Designing a helical minibinder against a Telluria group phasin

The binder covers a long, mostly helical stretch of the phasin protein from the Telluria group. Exposed aromatic and leucine side chains run along this surface, bordered by acidic and polar groups, and the 81-residue binder lays two helices against it. All structures and binding outcomes here come from computation, not measurement.

Target sequence: MANPNMDGYWLAFSQAYFAADQERDYFEGLAKSSILEEDKIRFFQAALQLKGLVSQMESANAAAIDRFNKTSLKGPSDDTLATAKTLATAFAAKIAVTAKTQTAVTLTTKFLSEWTKLGAD

Starting binder: DDEEEEELLEELADEIEERAQRYIDRFVKRFGRFMKGGDEWDIDRLRDLLQTVRGPIIKTLKERERLLRRYRRRRRRDDDD

The predicted pose of the binder on its target:
Amino acid sequence: MANPNMDGYWLAFSQAYFAADQERDYFEGLAKSSILEEDKIRFFQAALQLKGLVSQMESANAAAIDRFNKTSLKGPSDDTLATAKTLATAFAAKIAVTAKTQTAVTLTTKFLSEWTKLGAD
Amino acid sequence: DDEEEEELLEELADEIEERAQRYIDRFVKRFGRFMKGGDEWDIDRLRDLLQTVRGPIIKTLKERERLLRRYRRRRRRDDDD
Repeated sequence: MANPNMDGYWLAFSQAYFAADQERDYFEGLAKSSILEEDKIRFFQAALQLKGLVSQMESANAAAIDRFNKTSLKGPSDDTLATAKTLATAFAAKIAVTAKTQTAVTLTTKFLSEWTKLGAD
Repeated sequence: DDEEEEELLEELADEIEERAQRYIDRFVKRFGRFMKGGDEWDIDRLRDLLQTVRGPIIKTLKERERLLRRYRRRRRRDDDD
């Protein structure tokens, strides 16, 4: 139960999750405040894509936690934790300052892919 | 403009702190059940863990406020023209 690597994994995920969800909220706010219909559609579409990506991040994390709990360690290895911290910190820092819709979706899609692969180890 | 942004963020400091705490509370409510079957003990532990990253959360909220403000300032100037 008290595997400190599991705590670190949760902490890393929480930082990435928050950053992605705040990006979704940012575009949702821009969509609501935009006057031009093309801008409303662009920002709303980005917010919807991020909402789906955030939901997939939740699923990937749940699957990883379930698998870790079925191992003898009851948590990720030291190497897996180190990678999780690096991925989450880099993603959170970059997405927090990303204002372009395509860039935000691309960065989050890449993070989801890397996180899913990491949790499958 | 940097000086003006810093003054605005100082004026919003309490609100940003409250938003950070609300995020922590919401995250705990959403994910607390996955930590050890979702009993009260697991929820409190997750909350304690998230308090250790309050600083990064606040930093993210400040960056989001800066970006939103810069966007709205550009839109206001365009409307005035």

Each variant is built on and compared with the reference, meaning the best design so far, initially the starting binder. Changed positions always belong to the binder.

The first variant changes E to R at position 63 and R to Q at position 75, and is predicted to improve binding. Both sit in the second helix. R63 still touches target V97 and adds a hydrogen bond to the backbone of target A96. Q75 gives up a salt bridge with target D39, but lies against target S34 and I35 and bonds to the latter's backbone. Either new bond could account for the gain, and this becomes the reference.

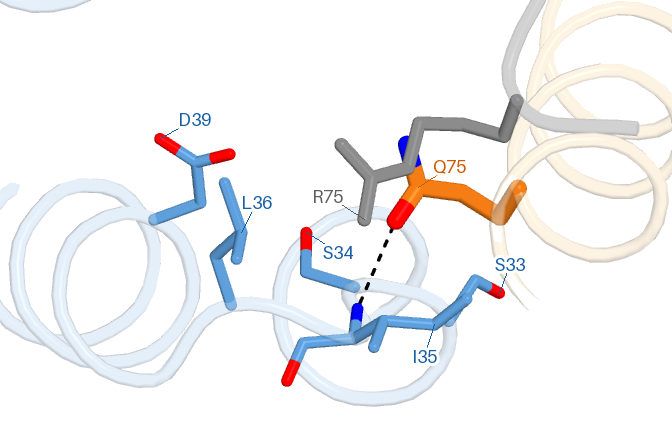
R to Q at position 75 near target S34, I35 and D39, with the old side chain gray, the new one orange and target residues blue. The close-ups each come from a single predicted structure, whose polar contacts are dashed; the text goes by what most predictions agree on, which may be fewer bonds.

Changing F to W at position 34 and E to K at position 40 leaves predicted binding about the same. The larger ring, at the end of the first helix, meets the same target residues, W10 and A62, and position 40 has no lasting contact with either charge. Neither change is kept.

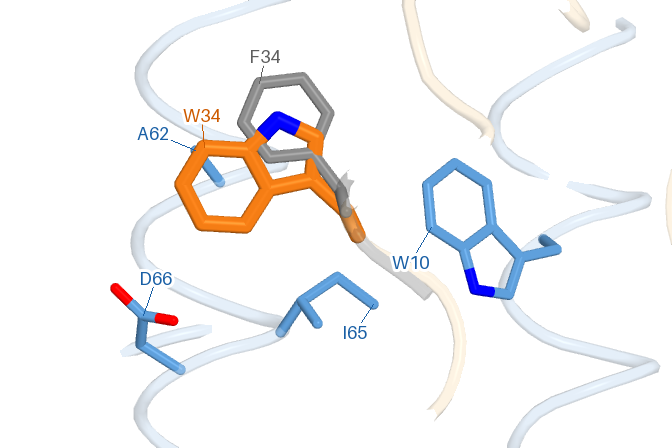
F to W at position 34, with target W10, A62, I65 and D66.

Next come R to G at position 64 and Y to D at position 71, which are predicted to impair binding severely. R64 forms a salt bridge with target E23, rests on Y26 and bonds to the backbone of I95 and A96; glycine can do none of this. D71 hydrogen bonds to target Y26 but loses the tyrosine's contacts with target S33 and S34. Stripping down two well-connected side chains probably explains the drop, and the reference stands.

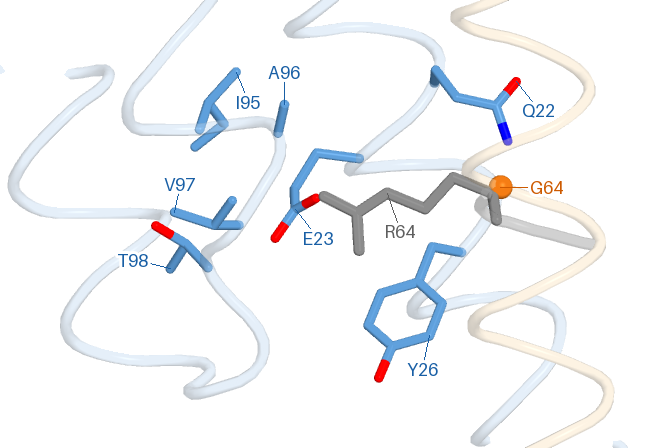
R to G at position 64, with target E23, Y26, I95 and A96.

With F to Y at position 27 and Q to K at position 75, the prediction is for greatly impaired binding. Y27, in the first helix, keeps the same target neighbours, W10, F13, S14 and Y17, though its hydroxyl may be costly to bury among those rings. K75 restores the salt bridge to target D39 at the expense of the S34 and I35 contacts. Either could be responsible, and both are dropped.

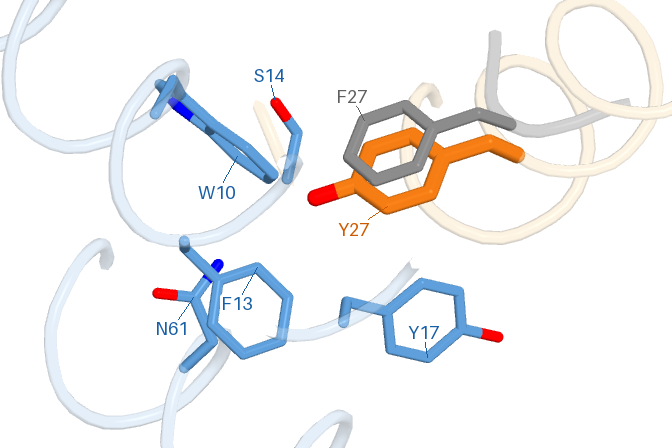
F to Y at position 27, with target W10, F13, S14 and Y17.

G to I at position 38 together with L to H at position 68 makes little predicted difference. I38, in the connecting loop, only grazes target I65 and N69. H68 stays against target G29 and L30 and adds hydrogen bonds to the G29 backbone and S33. Binder Y71 meanwhile loses packing against target S33 and S34, which may offset them. The reference is unchanged.

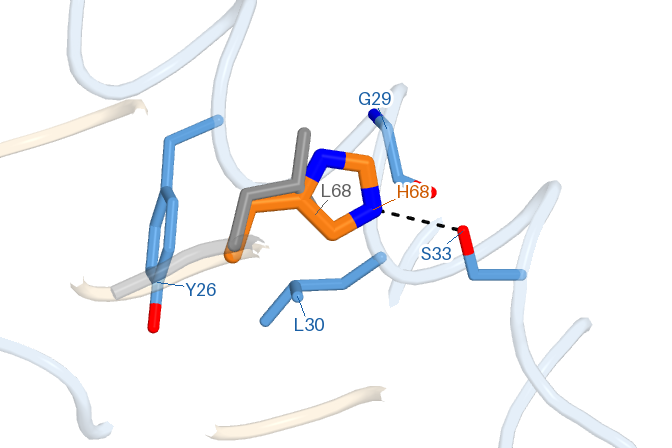
L to H at position 68, with target G29, L30 and S33.

A variant with R to M at position 45 and R to Q at position 64 is predicted to impair binding sharply. The replaced arginines, both in the second helix, form salt bridges with target D7 and E23 respectively. Losing both may matter, but the variant cannot be placed reliably on the target, so its contacts are unknown. It is set aside.

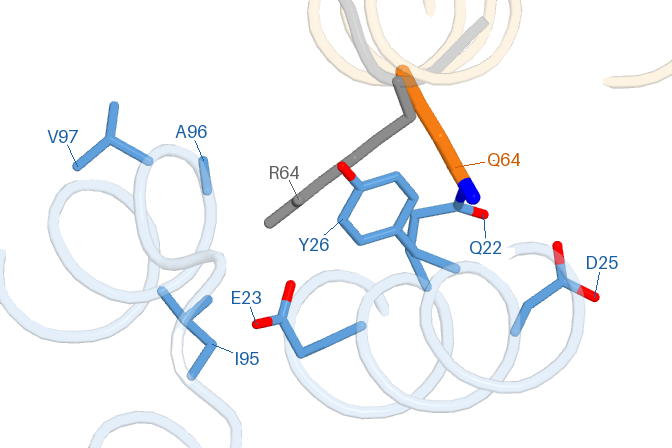
R to Q at position 64, laid onto the reference pose, with target Q22, E23, Y26 and A96.

Predicted binding holds roughly level with Y to E at position 23 and L to Y at position 68. E23, in the binder's first helix, keeps the contact with target F18 and hydrogen bonds to target Q22. Y68 trades target G29 for S33 while staying on L30. Binder R63 loses its backbone bond, so gains and losses may cancel, and neither change carries forward.

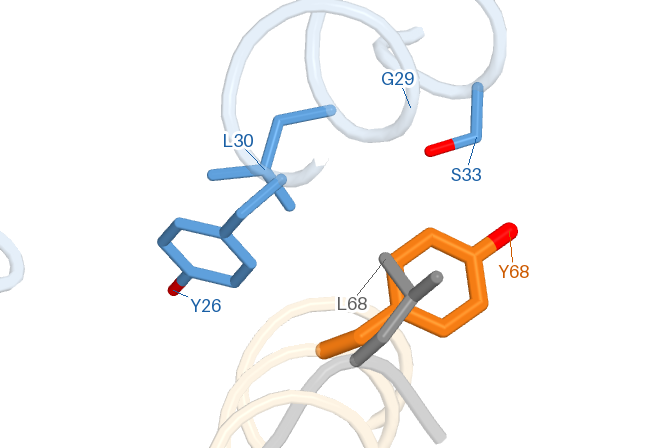
L to Y at position 68, with target G29, L30 and S33.

Changing G to E at position 38 and R to F at position 64 is predicted to impair binding heavily. No trustworthy pose emerges. Phenylalanine cannot reproduce the arginine's polar bonds to target E23, I95 and A96, but replacing a flexible loop glycine with an acid could also contribute, even though G38 has no steady contact. The reference stays.

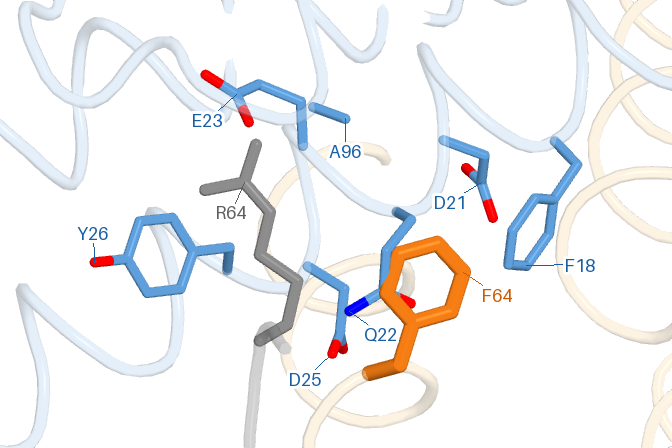
R to F at position 64, laid onto the reference pose, with target Q22, E23, Y26 and A96.

Y to R at position 23, paired with L to E at position 61, is predicted to improve binding. Where tyrosine only leans on target F18, arginine lies along F18 and Q22 and forms salt bridges with target D21 and D25. In the second helix, E61 turns a glancing contact with target Q22 into a hydrogen bond. These gains apparently outweigh two like-charge approaches, binder R23 to target R24 and binder E61 to target D25. This is the new reference.

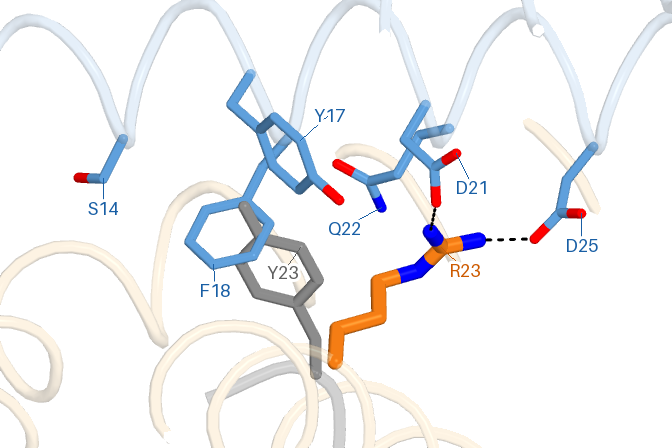
Y to R at position 23, with target F18, D21, Q22 and D25.

L to Q at position 46 and V to E at position 53, both in the second helix, have no clear effect on predicted binding. Q46 largely lets go of target W10, while E53 keeps target Q15 and F18 but loses L11. Those hydrophobic contacts seem dispensable, or new ones elsewhere compensate, such as binder I24 on target F18. Neither change is adopted.

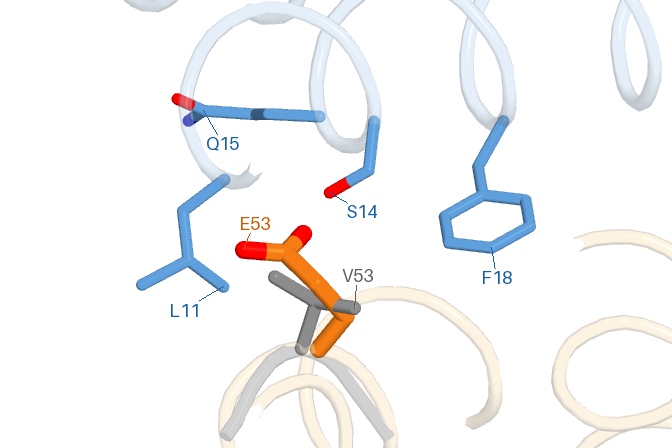
V to E at position 53, with target L11, Q15 and F18.

The next pair, M to Y at position 35 and R to H at position 64, is predicted to improve binding. From the loop, Y35 keeps methionine's contact with target W10 and also packs against and hydrogen bonds to target D7. In the current reference, R64 merely rests on target Y26, whereas H64 fits against Q22 and Y26 and hydrogen bonds to target E23. Each combines packing with a polar bond, so either may supply the benefit. Both enter the reference.

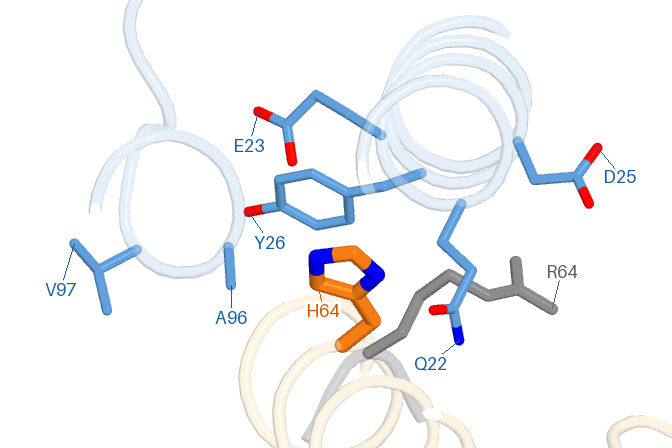
R to H at position 64, with target Q22, E23 and Y26.

For E to M at position 61 with Y to F at position 71, the prediction is impaired binding. M61 still touches target Q22, and F71 still covers target L30, S33 and S34, but their hydrogen bonds to Q22 and S34 disappear. So does the bond from binder H64 to target E23. Packing alone seems a poor substitute, and the reference is retained.

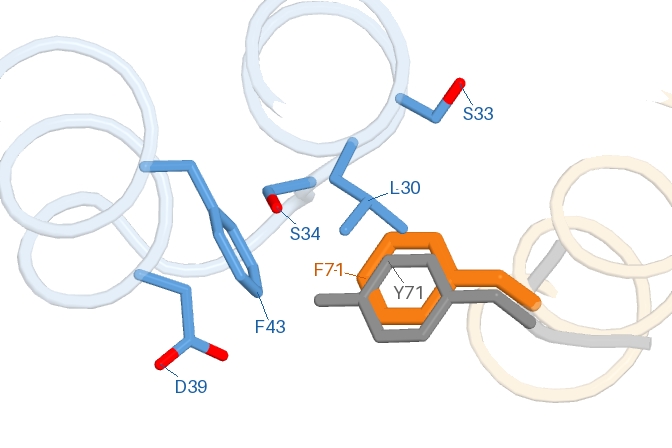
Y to F at position 71, with target L30, S33 and S34.

Y to H at position 71 and D to L at position 79 leave the binding prediction essentially unchanged. Histidine preserves the hydrogen bond to target S34 and adds one to the L30 backbone, which suggests that a ring able to hydrogen bond suits this spot. L79, near the binder's end, touches target I35 just as aspartate does. Neither is kept.

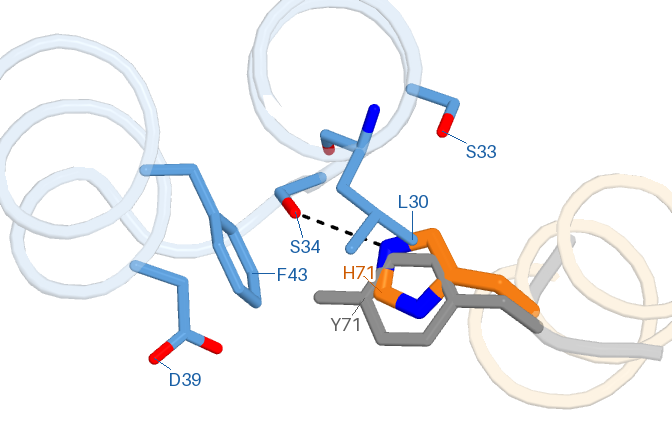
Y to H at position 71, with target L30, S33 and S34.

Changing V to L at position 53 and P to R at position 56 is about neutral for predicted binding. Leucine extends the contact from target F18 to L11, S14 and Q15, while R56 brushes Q15 where proline has no steady partner. The contacts do not explain why broader packing brings no gain. The reference remains.

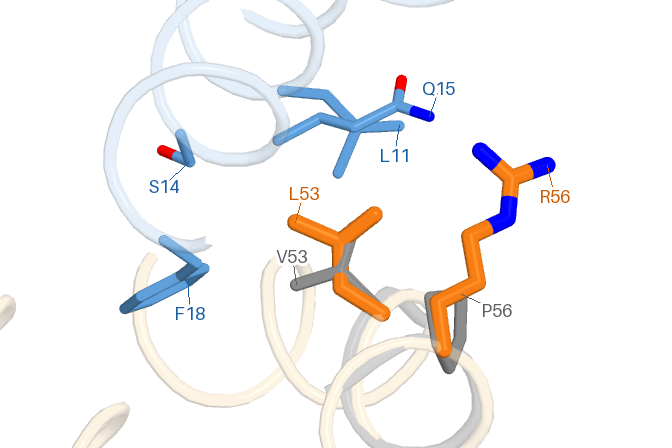
V to L at position 53 and P to R at position 56, with target L11, S14, Q15 and F18.

With H to I at position 64 and Q to W at position 75, binding is predicted to stay much the same. I64 loses the bond to target E23 but keeps Q22 and Y26 and reaches V97. W75 exchanges the S34 contact and backbone bond for packing on target I35 and L36. Hydrophobic contact may be replacing polar bonds here, so neither bond looks indispensable. The changes are not carried forward.

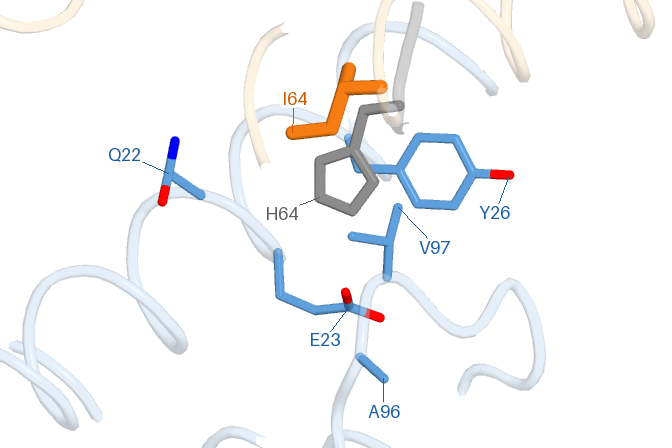
H to I at position 64, with target Q22, E23, Y26 and V97.

I to A at position 24 plus Y to R at position 35 is predicted to impair binding greatly. Position 24, in the first helix, only skims target F18 either way. R35 loses the tyrosine's hold on target D7 and W10 and finds no stable partner, and the binder shifts on the target. That points to the lost ring, although alanine could also loosen the binder's own core. Both are discarded.

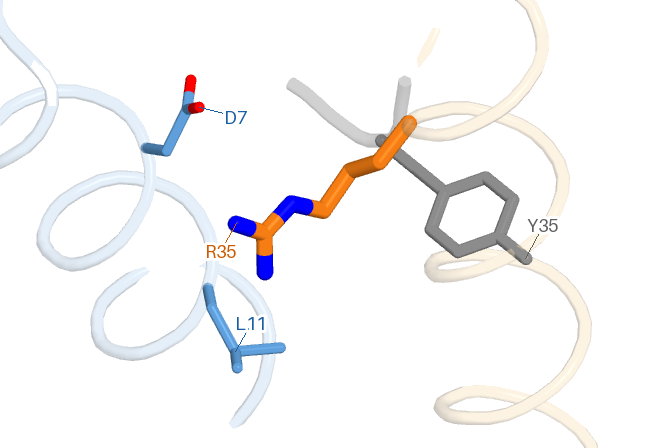
Y to R at position 35, with the reference binder laid onto the new pose and target D7 and L11 shown.

I to L at position 57 and L to M at position 67 yield similar predicted binding. In the second helix, L57 keeps the contact with target F18 and the bond from its own backbone to target Q22, and M67 rests on target Y26 as leucine does. These conservative swaps are not retained.

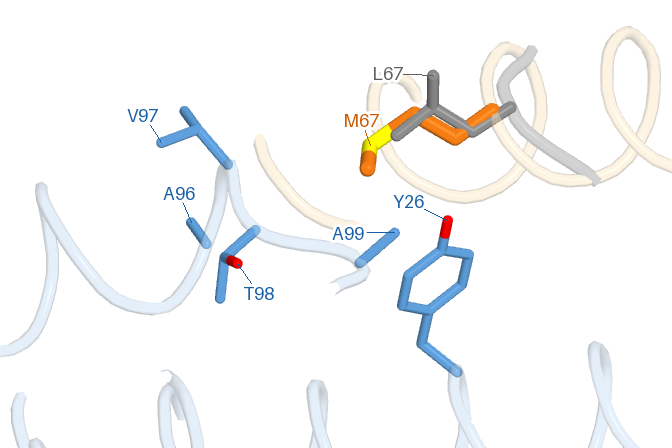
L to M at position 67, with target Y26, A96 and V97.

The best design overall carries R23, Y35, E61, R63, H64 and Q75. It is predicted to bind far better than the starting binder, with a confidently modelled interface.

Final binder: DDEEEEELLEELADEIEERAQRRIDRFVKRFGRFYKGGDEWDIDRLRDLLQTVRGPIIKTEKRHERLLRRYRRRQRRDDDD

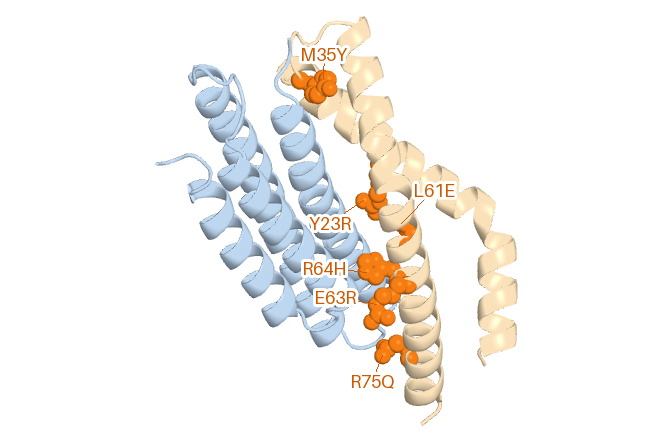
The final complex, with the target pale blue, the binder pale orange and side chains that differ from the start as orange spheres.

For this target, the predictions favor hydrophobic packing bordered by well-placed polar bonds. Binder F27, F31 and F34 cover the aromatic patch around target W10, joined by a tyrosine at 35 that also bonds to target D7. Aliphatic side chains at 49, 57 and 67 cover target L11, F18 and Y26. Along the edges, the favored design has arginine at 23 for target D21 and D25, hydrogen bonding from 61 to target Q22, and arginine at 63 for the target A96 backbone.

Position 64 does well with histidine or isoleucine fitted against target Q22 and Y26, 71 with a ring that can bond to target S34, and 75 with glutamine or tryptophan against target I35. Positions 53 and 68 tolerate varied chemistry. Because changes come in pairs, the warnings are provisional, but the predictions argue against tyrosine at 27, arginine at 35, glycine, glutamine or phenylalanine at 64, aspartate or phenylalanine at 71, and lysine at 75.